Side-chain swaps in a nanobody against a heavy metal transporter

The nanobody covered a surface of β-strands, together with the end of a helix and the adjoining loop, on a heavy metal transporter from the Terrabacteria group. All structures and binding effects described here were inferred by computation, not observed.

Target sequence, possibly a single domain of the protein: MRKIARIENLDCAVCAAKLEKAISDIAGVNAASLNFISQRLSLDINDAEYASAVEKIHKVAKKLEPDCVIKGL

Starting nanobody: QVQLQESGGGLVQAGGSLRLSCAASGSIDSIRFTGWYRQAPGKEREQVAGIKSNGIINYADSVKGRFTISRDNDTVYLQMNSLKPEDTAVYYCAAISRVLTEYGELYFYWGQGTQVTVSS

Structure prediction before any mutation:
């Protein structure tokens, strides 16, 4: 399942790179790309694991960047 | 820059087996995910199985226990056992690379597809 999400309140390129890697390492996430300039998160997520993967994405984002908000999942 | 060639499709009776192959060529070092997808007539394309470059594997619920994805160098296989008429579809190999679209989105390379037909 392909998704394009937006990330708000992410103000650091190094932080964006760390968040991208953490999301990419989630088992149900086939691939992730986070564009810092456009604040877009492009995802391909396993359909069977979608709900679990989305929960983990939000959890990882909250842990690494408490002020950021991911919309469109 | 990545080319995918599927093979191994065909006609098989219910309960039978087929093994699909997806050979990758070109800039294959950039591939971070290879997957098998299928599209039956009148239905949307669905992911069947996938393998990440780090070796993590996933399956659709409808094929768990019957299908096995594996990788050997530049080739990804889908072993399909206990085939059912509902598995009839065109099967596509797809790869996601590190190369992005000009809009920063994931770039997908697709094979041409191979027909799998399961007769009852």
């Amino acid at each position: 399942m392909r998704k394009i999400a937006r990330i708000e309140n992410l103000d650091c390129a190094v932080c964006a790179a760390k968040l991208e890697k953490a999301i990419s390492d989630i088992a149900g996430v086939n691939a992730a790309s986070l564009n810092f300039i456009s604040q877009r998160l492009s995802l391909d997520i396993n359909d069977a694991e979608y709900a679990s993967a989305v929960e983990k994405i939000h959890k990882v984002a909250k842990k690494l960047e408490p002020d950021c908000v991911i919309k469109g999942l | 820059q990545v080319q995918l060639q599927e093979s191994g499709g065909g006609l098989v009776q219910a309960g039978g087996s087929l093994r699909l192959s997806c050979a990758a060529s070109g800039s294959i070092d950039s591939i971070r995910f290879t997957g098998w997808y299928r599209q039956a007539p009148g239905k949307e394309r669905e992911q069947v199985a996938g393998i990440k470059s780090n070796g993590i594997i996933n399956y659709a619920d409808s094929v768990k226990g019957r299908f096995t994805i594996s990788r050997d160098n530049d080739t990804v296989y889908l072993q399909m056992n206990s085939l059912k008429p509902e598995d009839t579809a065109v099967y596509y190999c797809a790869a996601i690379s590190r190369v992005l679209t000009e809009y920063g989105e994931l770039y997908f390379y697709w094979g041409q597809g191979t027909q799998v037909t399961v007769s009852s």

Residues are numbered sequentially along each chain, not by an antibody scheme. In the starting design, the first lead, CDR2 faced the target's helix end and loop, CDR1 lay over target residues Asn30 to Ala32, and CDR3 crossed the strands bearing the target's Arg2, Ser42 and Asp44.

1. E105D/L106K ranked far worse than the starting design. Binder Leu106 had rested against the target's Ala31, Ser42, Leu43 and Asp44, while Glu105 formed a salt bridge with target Arg40. The variant could not be placed reliably. Burying a lysine charge or shortening the acid could each have been costly.

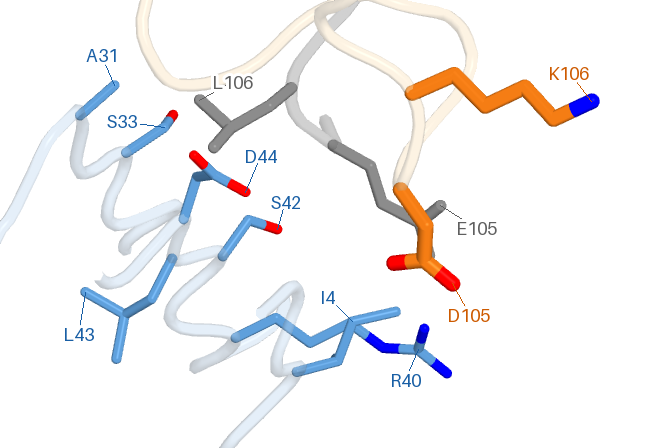
L106K/E105D overlaid on the earlier pose, with old side chains gray, new ones orange and target residues, including Ala31, Arg40 and Asp44, blue. These views use one predicted model apiece and draw its polar contacts as dashes; the description keeps to bonds found in a majority of the models.

2. R32H/L106S scored below the starting design. In CDR1, Arg32 had touched target Ala31 and hydrogen-bonded to the backbone of Ala32. No dependable binding mode emerged. Histidine has less reach than arginine, and a small polar serine would probably leave much of Leu106's patch uncovered.

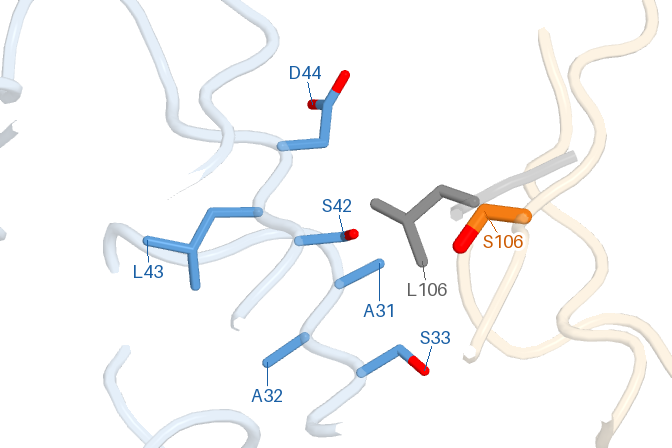
L106S beside target Ala31, Ser42, Leu43 and Asp44.

3. R32I/K52I was expected to be a much weaker binder than the starting design. Lys52 in CDR2 had donated hydrogen bonds to the backbone of target Ser24, Ile26 and Val29. Carbonyls exposed at a helix end suit an ammonium group, and isoleucine has nothing to offer them. That loss, with the removal of Arg32, may explain why the variant's placement was uncertain.

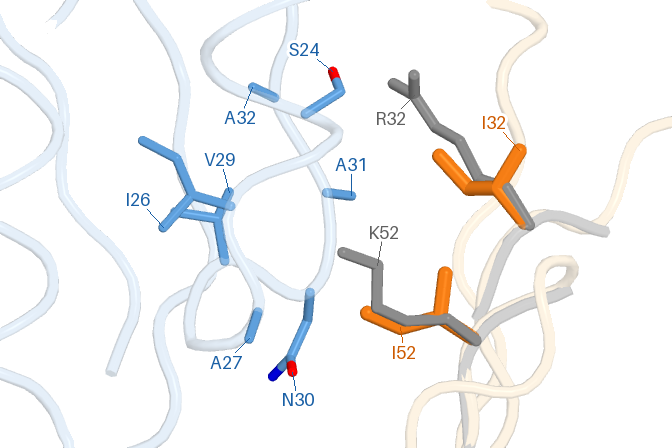
K52I/R32I overlaid on the earlier pose near target Ser24, Ile26, Val29 and Ala32.

4. N54R/Y107W came out ahead in the prediction and became the current lead. Asn54 in CDR2 had made no lasting contact, whereas Arg54 formed a salt bridge with Asp25 on the target helix, despite the like charge of target Lys21 nearby. Binder Ile56 also settled against Asp25, while Glu105 lost its bridge to target Arg40. CDR3 position 107 had no steady contact before or after, so the new charge pair was the likelier cause, though it was not tested alone.

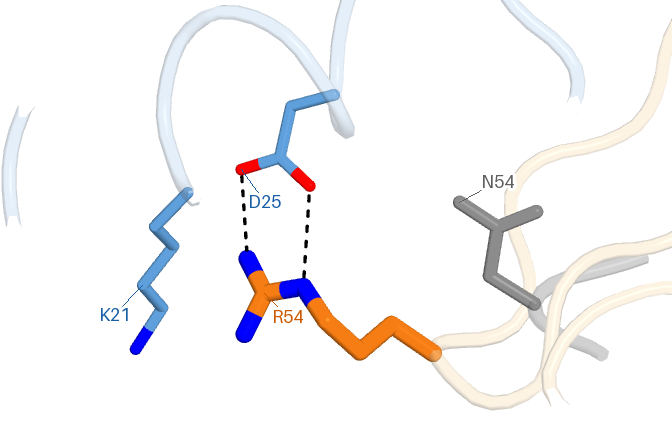
N54R with target Lys21 and Asp25.

5. For K52P/N58F, the predicted effect was strongly negative against the current lead. These CDR2 swaps removed both the lysine that held the target backbone and the Asn58 amide that hydrogen-bonded to target Glu49. Proline may also have distorted the loop, but the modelled complex was too uncertain to tell.

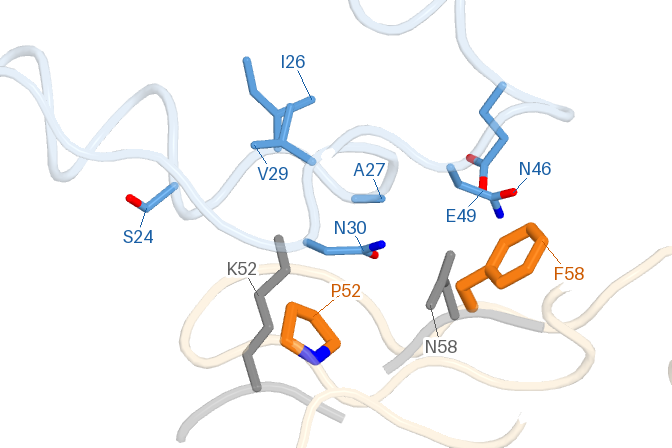
K52P/N58F overlaid on the earlier pose near target Ser24, Val29, Asn46 and Glu49.

6. D29S/F108Y ranked better and replaced the current lead. Phe108 in CDR3 had leaned on target Arg2 and Asp44. Tyr108 stayed against Asp44 and added a hydrogen bond to it, while binder Glu105 gained a salt bridge with Arg2. A donor beside the carboxylate plausibly helped. Position 29 in CDR1 had no regular contact in either form, although an indirect contribution remained possible.

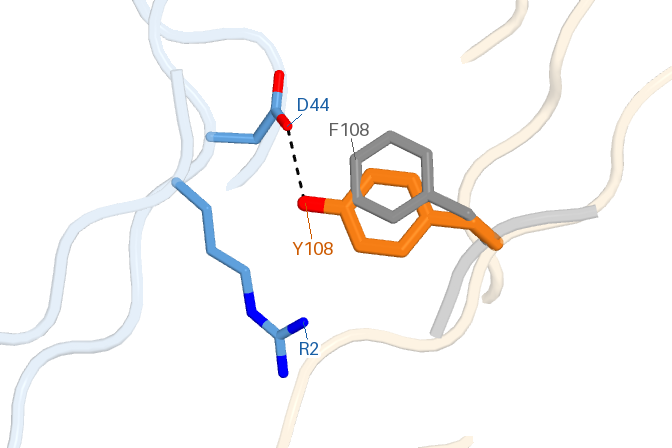
F108Y with target Arg2 and Asp44.

7. F33G/Y108D came out far behind the current lead in the prediction. Phe33 in CDR1 had covered target Asn30, which glycine has no side chain to do. Asp108 would have put a negative charge beside target Asp44, where tyrosine had donated a hydrogen bond. Both were plausible penalties, but there was no trustworthy pose to check them against.

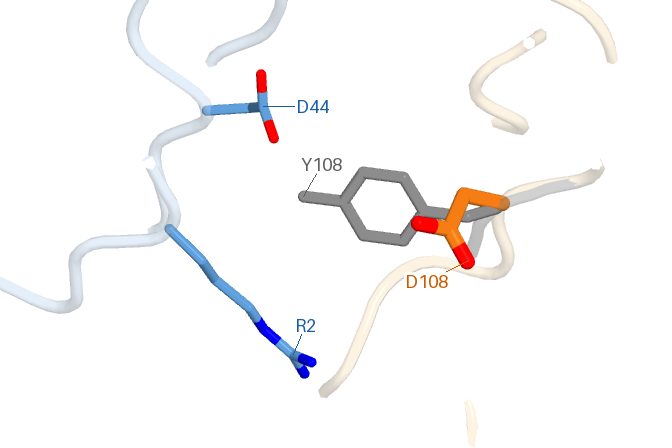
Y108D overlaid on the earlier pose beside target Arg2 and Asp44.

8. K52L/I96H scored far below the current lead. Leucine could not supply Lys52's hydrogen bonds to the target backbone. In CDR3, Ile96 had fitted against target Ala31 and Asp44, a space that may not suit a polar ring. The prediction did not settle on a binding mode.

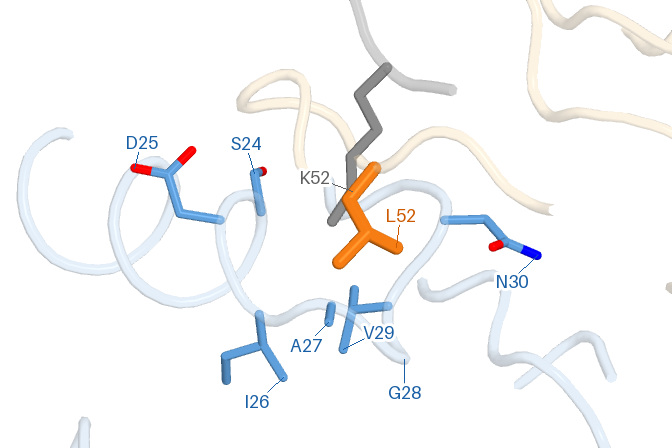
K52L overlaid on the earlier pose along target Ser24 to Asn30.

9. I31L/Y108Q was expected to be a stronger binder and was carried forward as the current lead. Gln108 kept tyrosine's hydrogen bond to target Asp44 and lay against Arg2, suggesting that a ring was unnecessary here. The backbone of binder Leu106 gained a hydrogen bond to Arg2, while binder Arg32 lost its bond to target Ala32. Neither residue at CDR1 position 31 steadily touched the target, so any effect from that swap was probably indirect.

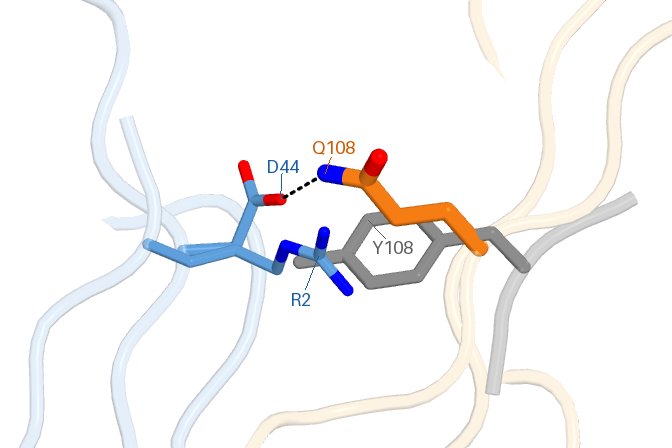
Y108Q with target Arg2 and Asp44.

10. F33L/L100I ranked far worse than the current lead. Leu100 in CDR3 had only grazed target Ser33 and Ser42, whereas binder Phe33 had lain against target Asn30. Although both swaps kept the hydrophobic character, the variant had no convincing placement. A flat ring may cover the asparagine better than leucine does, or isoleucine's branching may have disturbed CDR3.

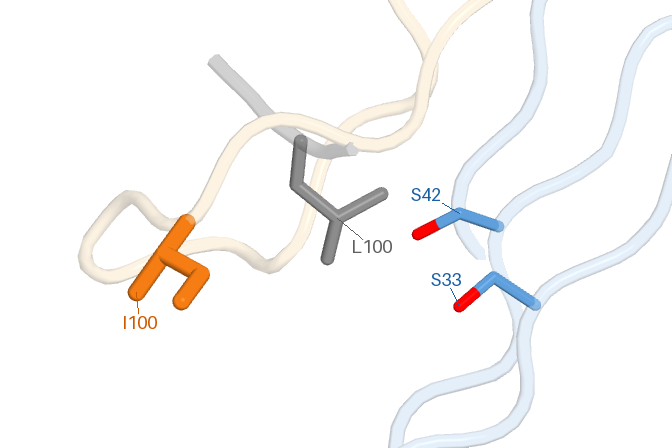
L100I overlaid on the earlier pose near target Ser33 and Ser42.

11. The predicted effect of F33A/Q108D was strongly negative relative to the current lead. Alanine removed the ring over target Asn30, and aspartate replaced a donor to target Asp44 with a charge likely to repel it. As in variant 7, the pose was unreliable and the two effects could not be separated.

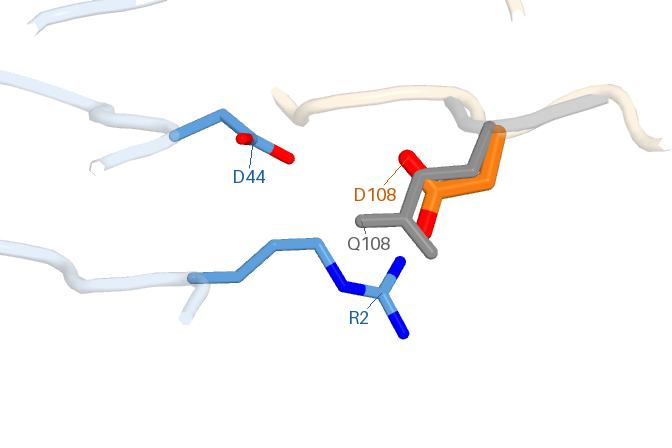
Q108D overlaid on the earlier pose beside target Arg2 and Asp44.

12. F33Y/Q108H scored far below the current lead. Tyr33 still covered target Asn30, and His108 reproduced glutamine's contacts with target Arg2 and Asp44, so the local contacts did not explain the drop. Elsewhere, binder Glu105 lost its salt bridge to Arg2 and its packing against Arg2 and target Ile4. This may have outweighed new hydrogen bonds to target Ser33 and Asn46.

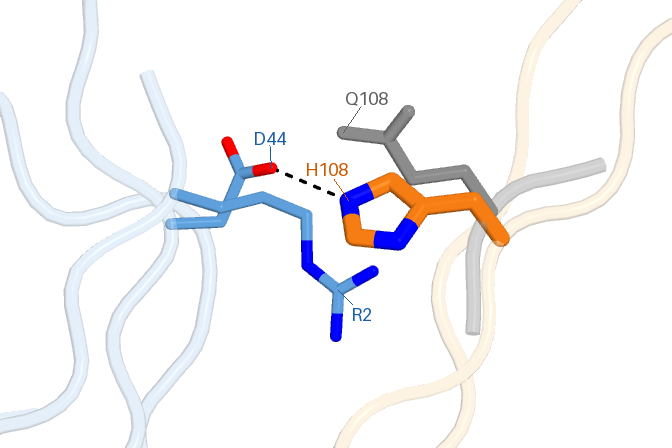
Q108H with target Arg2 and Asp44.

13. K52R/G104P was expected to be a much weaker binder than the current lead. Arg52 bonded to the target backbone at Asp25 instead of Ser24, keeping Ile26 and Val29. In CDR3, Gly104's backbone hydrogen bond to target Ser42 gave way to one from Pro104 to target Arg2. The pose shifted, and proline took over Glu105's packing against target Arg2 and Ile4, with loss of the salt bridge. The new contacts apparently did not compensate.

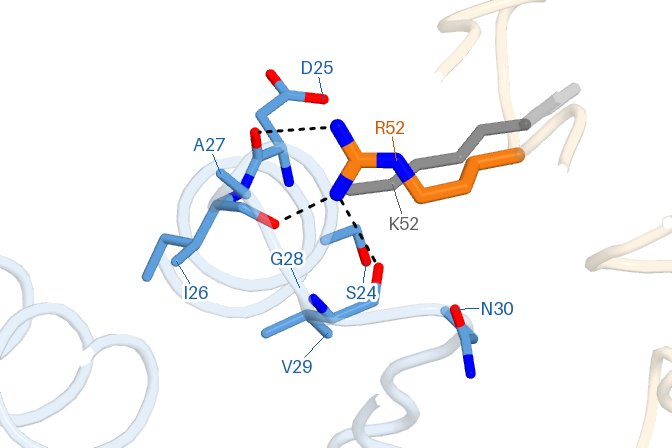
K52R along target Ser24 to Asn30.

14. K52R/Y103W came out behind the current lead in the prediction. Arg52 again traded target Ser24 for Asp25, hinting that the broader guanidinium fitted this site less well than lysine. Tyr103 in CDR3 had just brushed target Ile4, while Trp103 lay against target Arg40. Binder Leu106 also lost contact with target Asp44, and either swap could have been responsible.

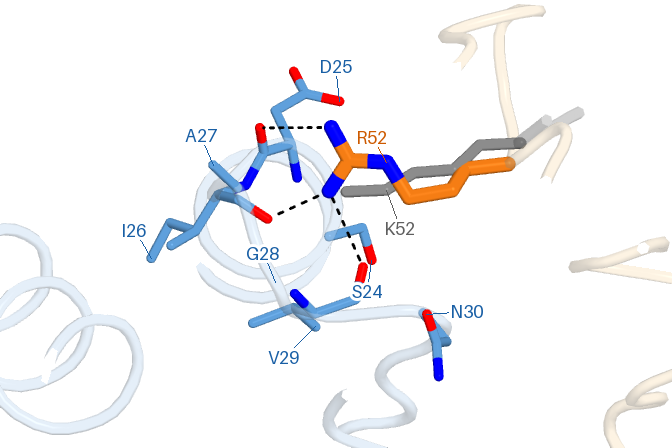
K52R with target Ser24, Asp25, Ile26 and Val29.

15. G104L/Q108W ranked worse than the current lead. Trp108 preserved the contact with target Arg2 and the hydrogen bond to Asp44. Leu104 touched target Asn35, and its backbone bonded to target Ser33 instead of Ser42. Binder Glu105 gained a bridge to target Arg40 but stopped packing against Arg2 and Ile4. The added bulk seemed to have rearranged CDR3 unfavorably.

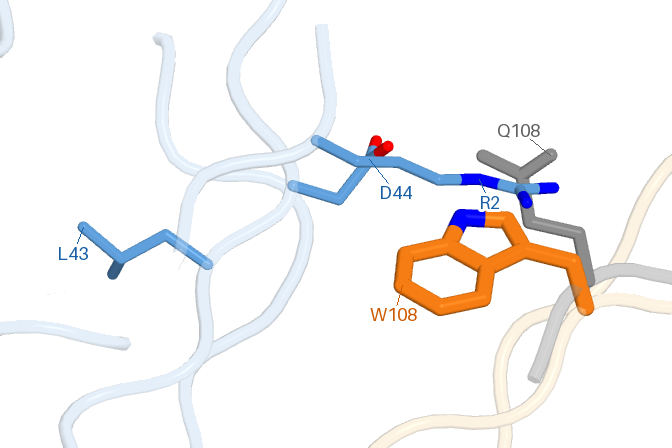
Q108W with target Arg2, Leu43 and Asp44.

16. For R98W/L106I, the predicted effect was strongly negative against the current lead. Trp98 in CDR3 only skimmed target Ser33, as arginine had, and Ile106 kept all of leucine's partners, leaving no local explanation. However, binder Gly104 lost its bond to target Ser42, and Glu105 no longer nestled against target Arg2 and Ile4, which suggested a less well seated loop.

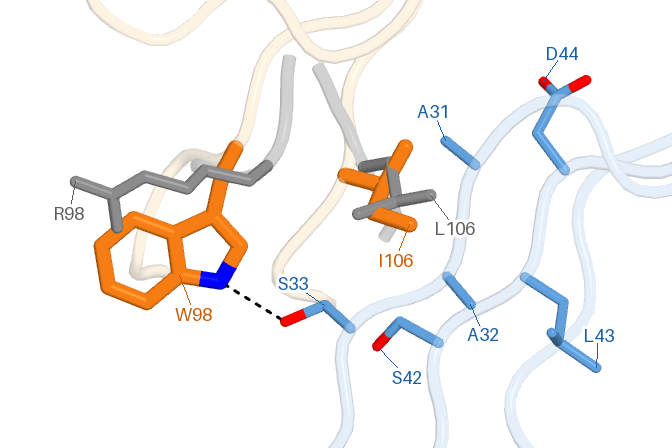
L106I/R98W with target Ala31, Ser33, Ser42 and Asp44.

The best design overall was variant 9, which carried D29S/I31L/N54R/Y107W/F108Q relative to the start. It ranked far better than the starting design, and its interface was predicted with confidence.

Final nanobody: QVQLQESGGGLVQAGGSLRLSCAASGSISSLRFTGWYRQAPGKEREQVAGIKSRGIINYADSVKGRFTISRDNDTVYLQMNSLKPEDTAVYYCAAISRVLTEYGELWQYWGQGTQVTVSS

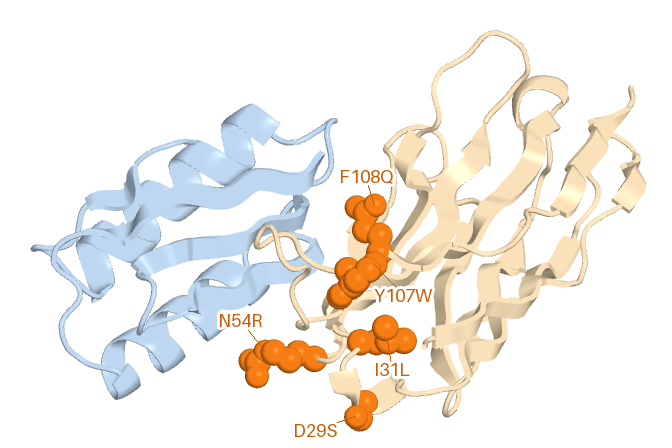
The final complex, with the target pale blue, the binder pale orange and side chains that differ from the start as orange spheres.

At the target's helix end, the predictions favored positive charge in CDR2: Lys52 to bond with the backbone of target Ser24, Ile26 and Val29, and Arg54 to pair with target Asp25. In the middle, they favored hydrophobic cover, with binder Phe33 over target Asn30, Ile96 against target Ala31 and Asp44, and Leu106 across target Ala31 and Ser42 to Asp44. Along the strands, they favored a neutral donor such as Gln108 beside target Asp44, the acidic Glu105 at target Arg2, and the small Gly104 bonding through its backbone to target Ser42.

The predictions argued against replacing binder Lys52, Phe33 or Leu106, even with close relatives, against an acid at position 108, and against proline or bulk at 104. Because every swap was tested with a partner, these preferences remained inferences from patterns across variants.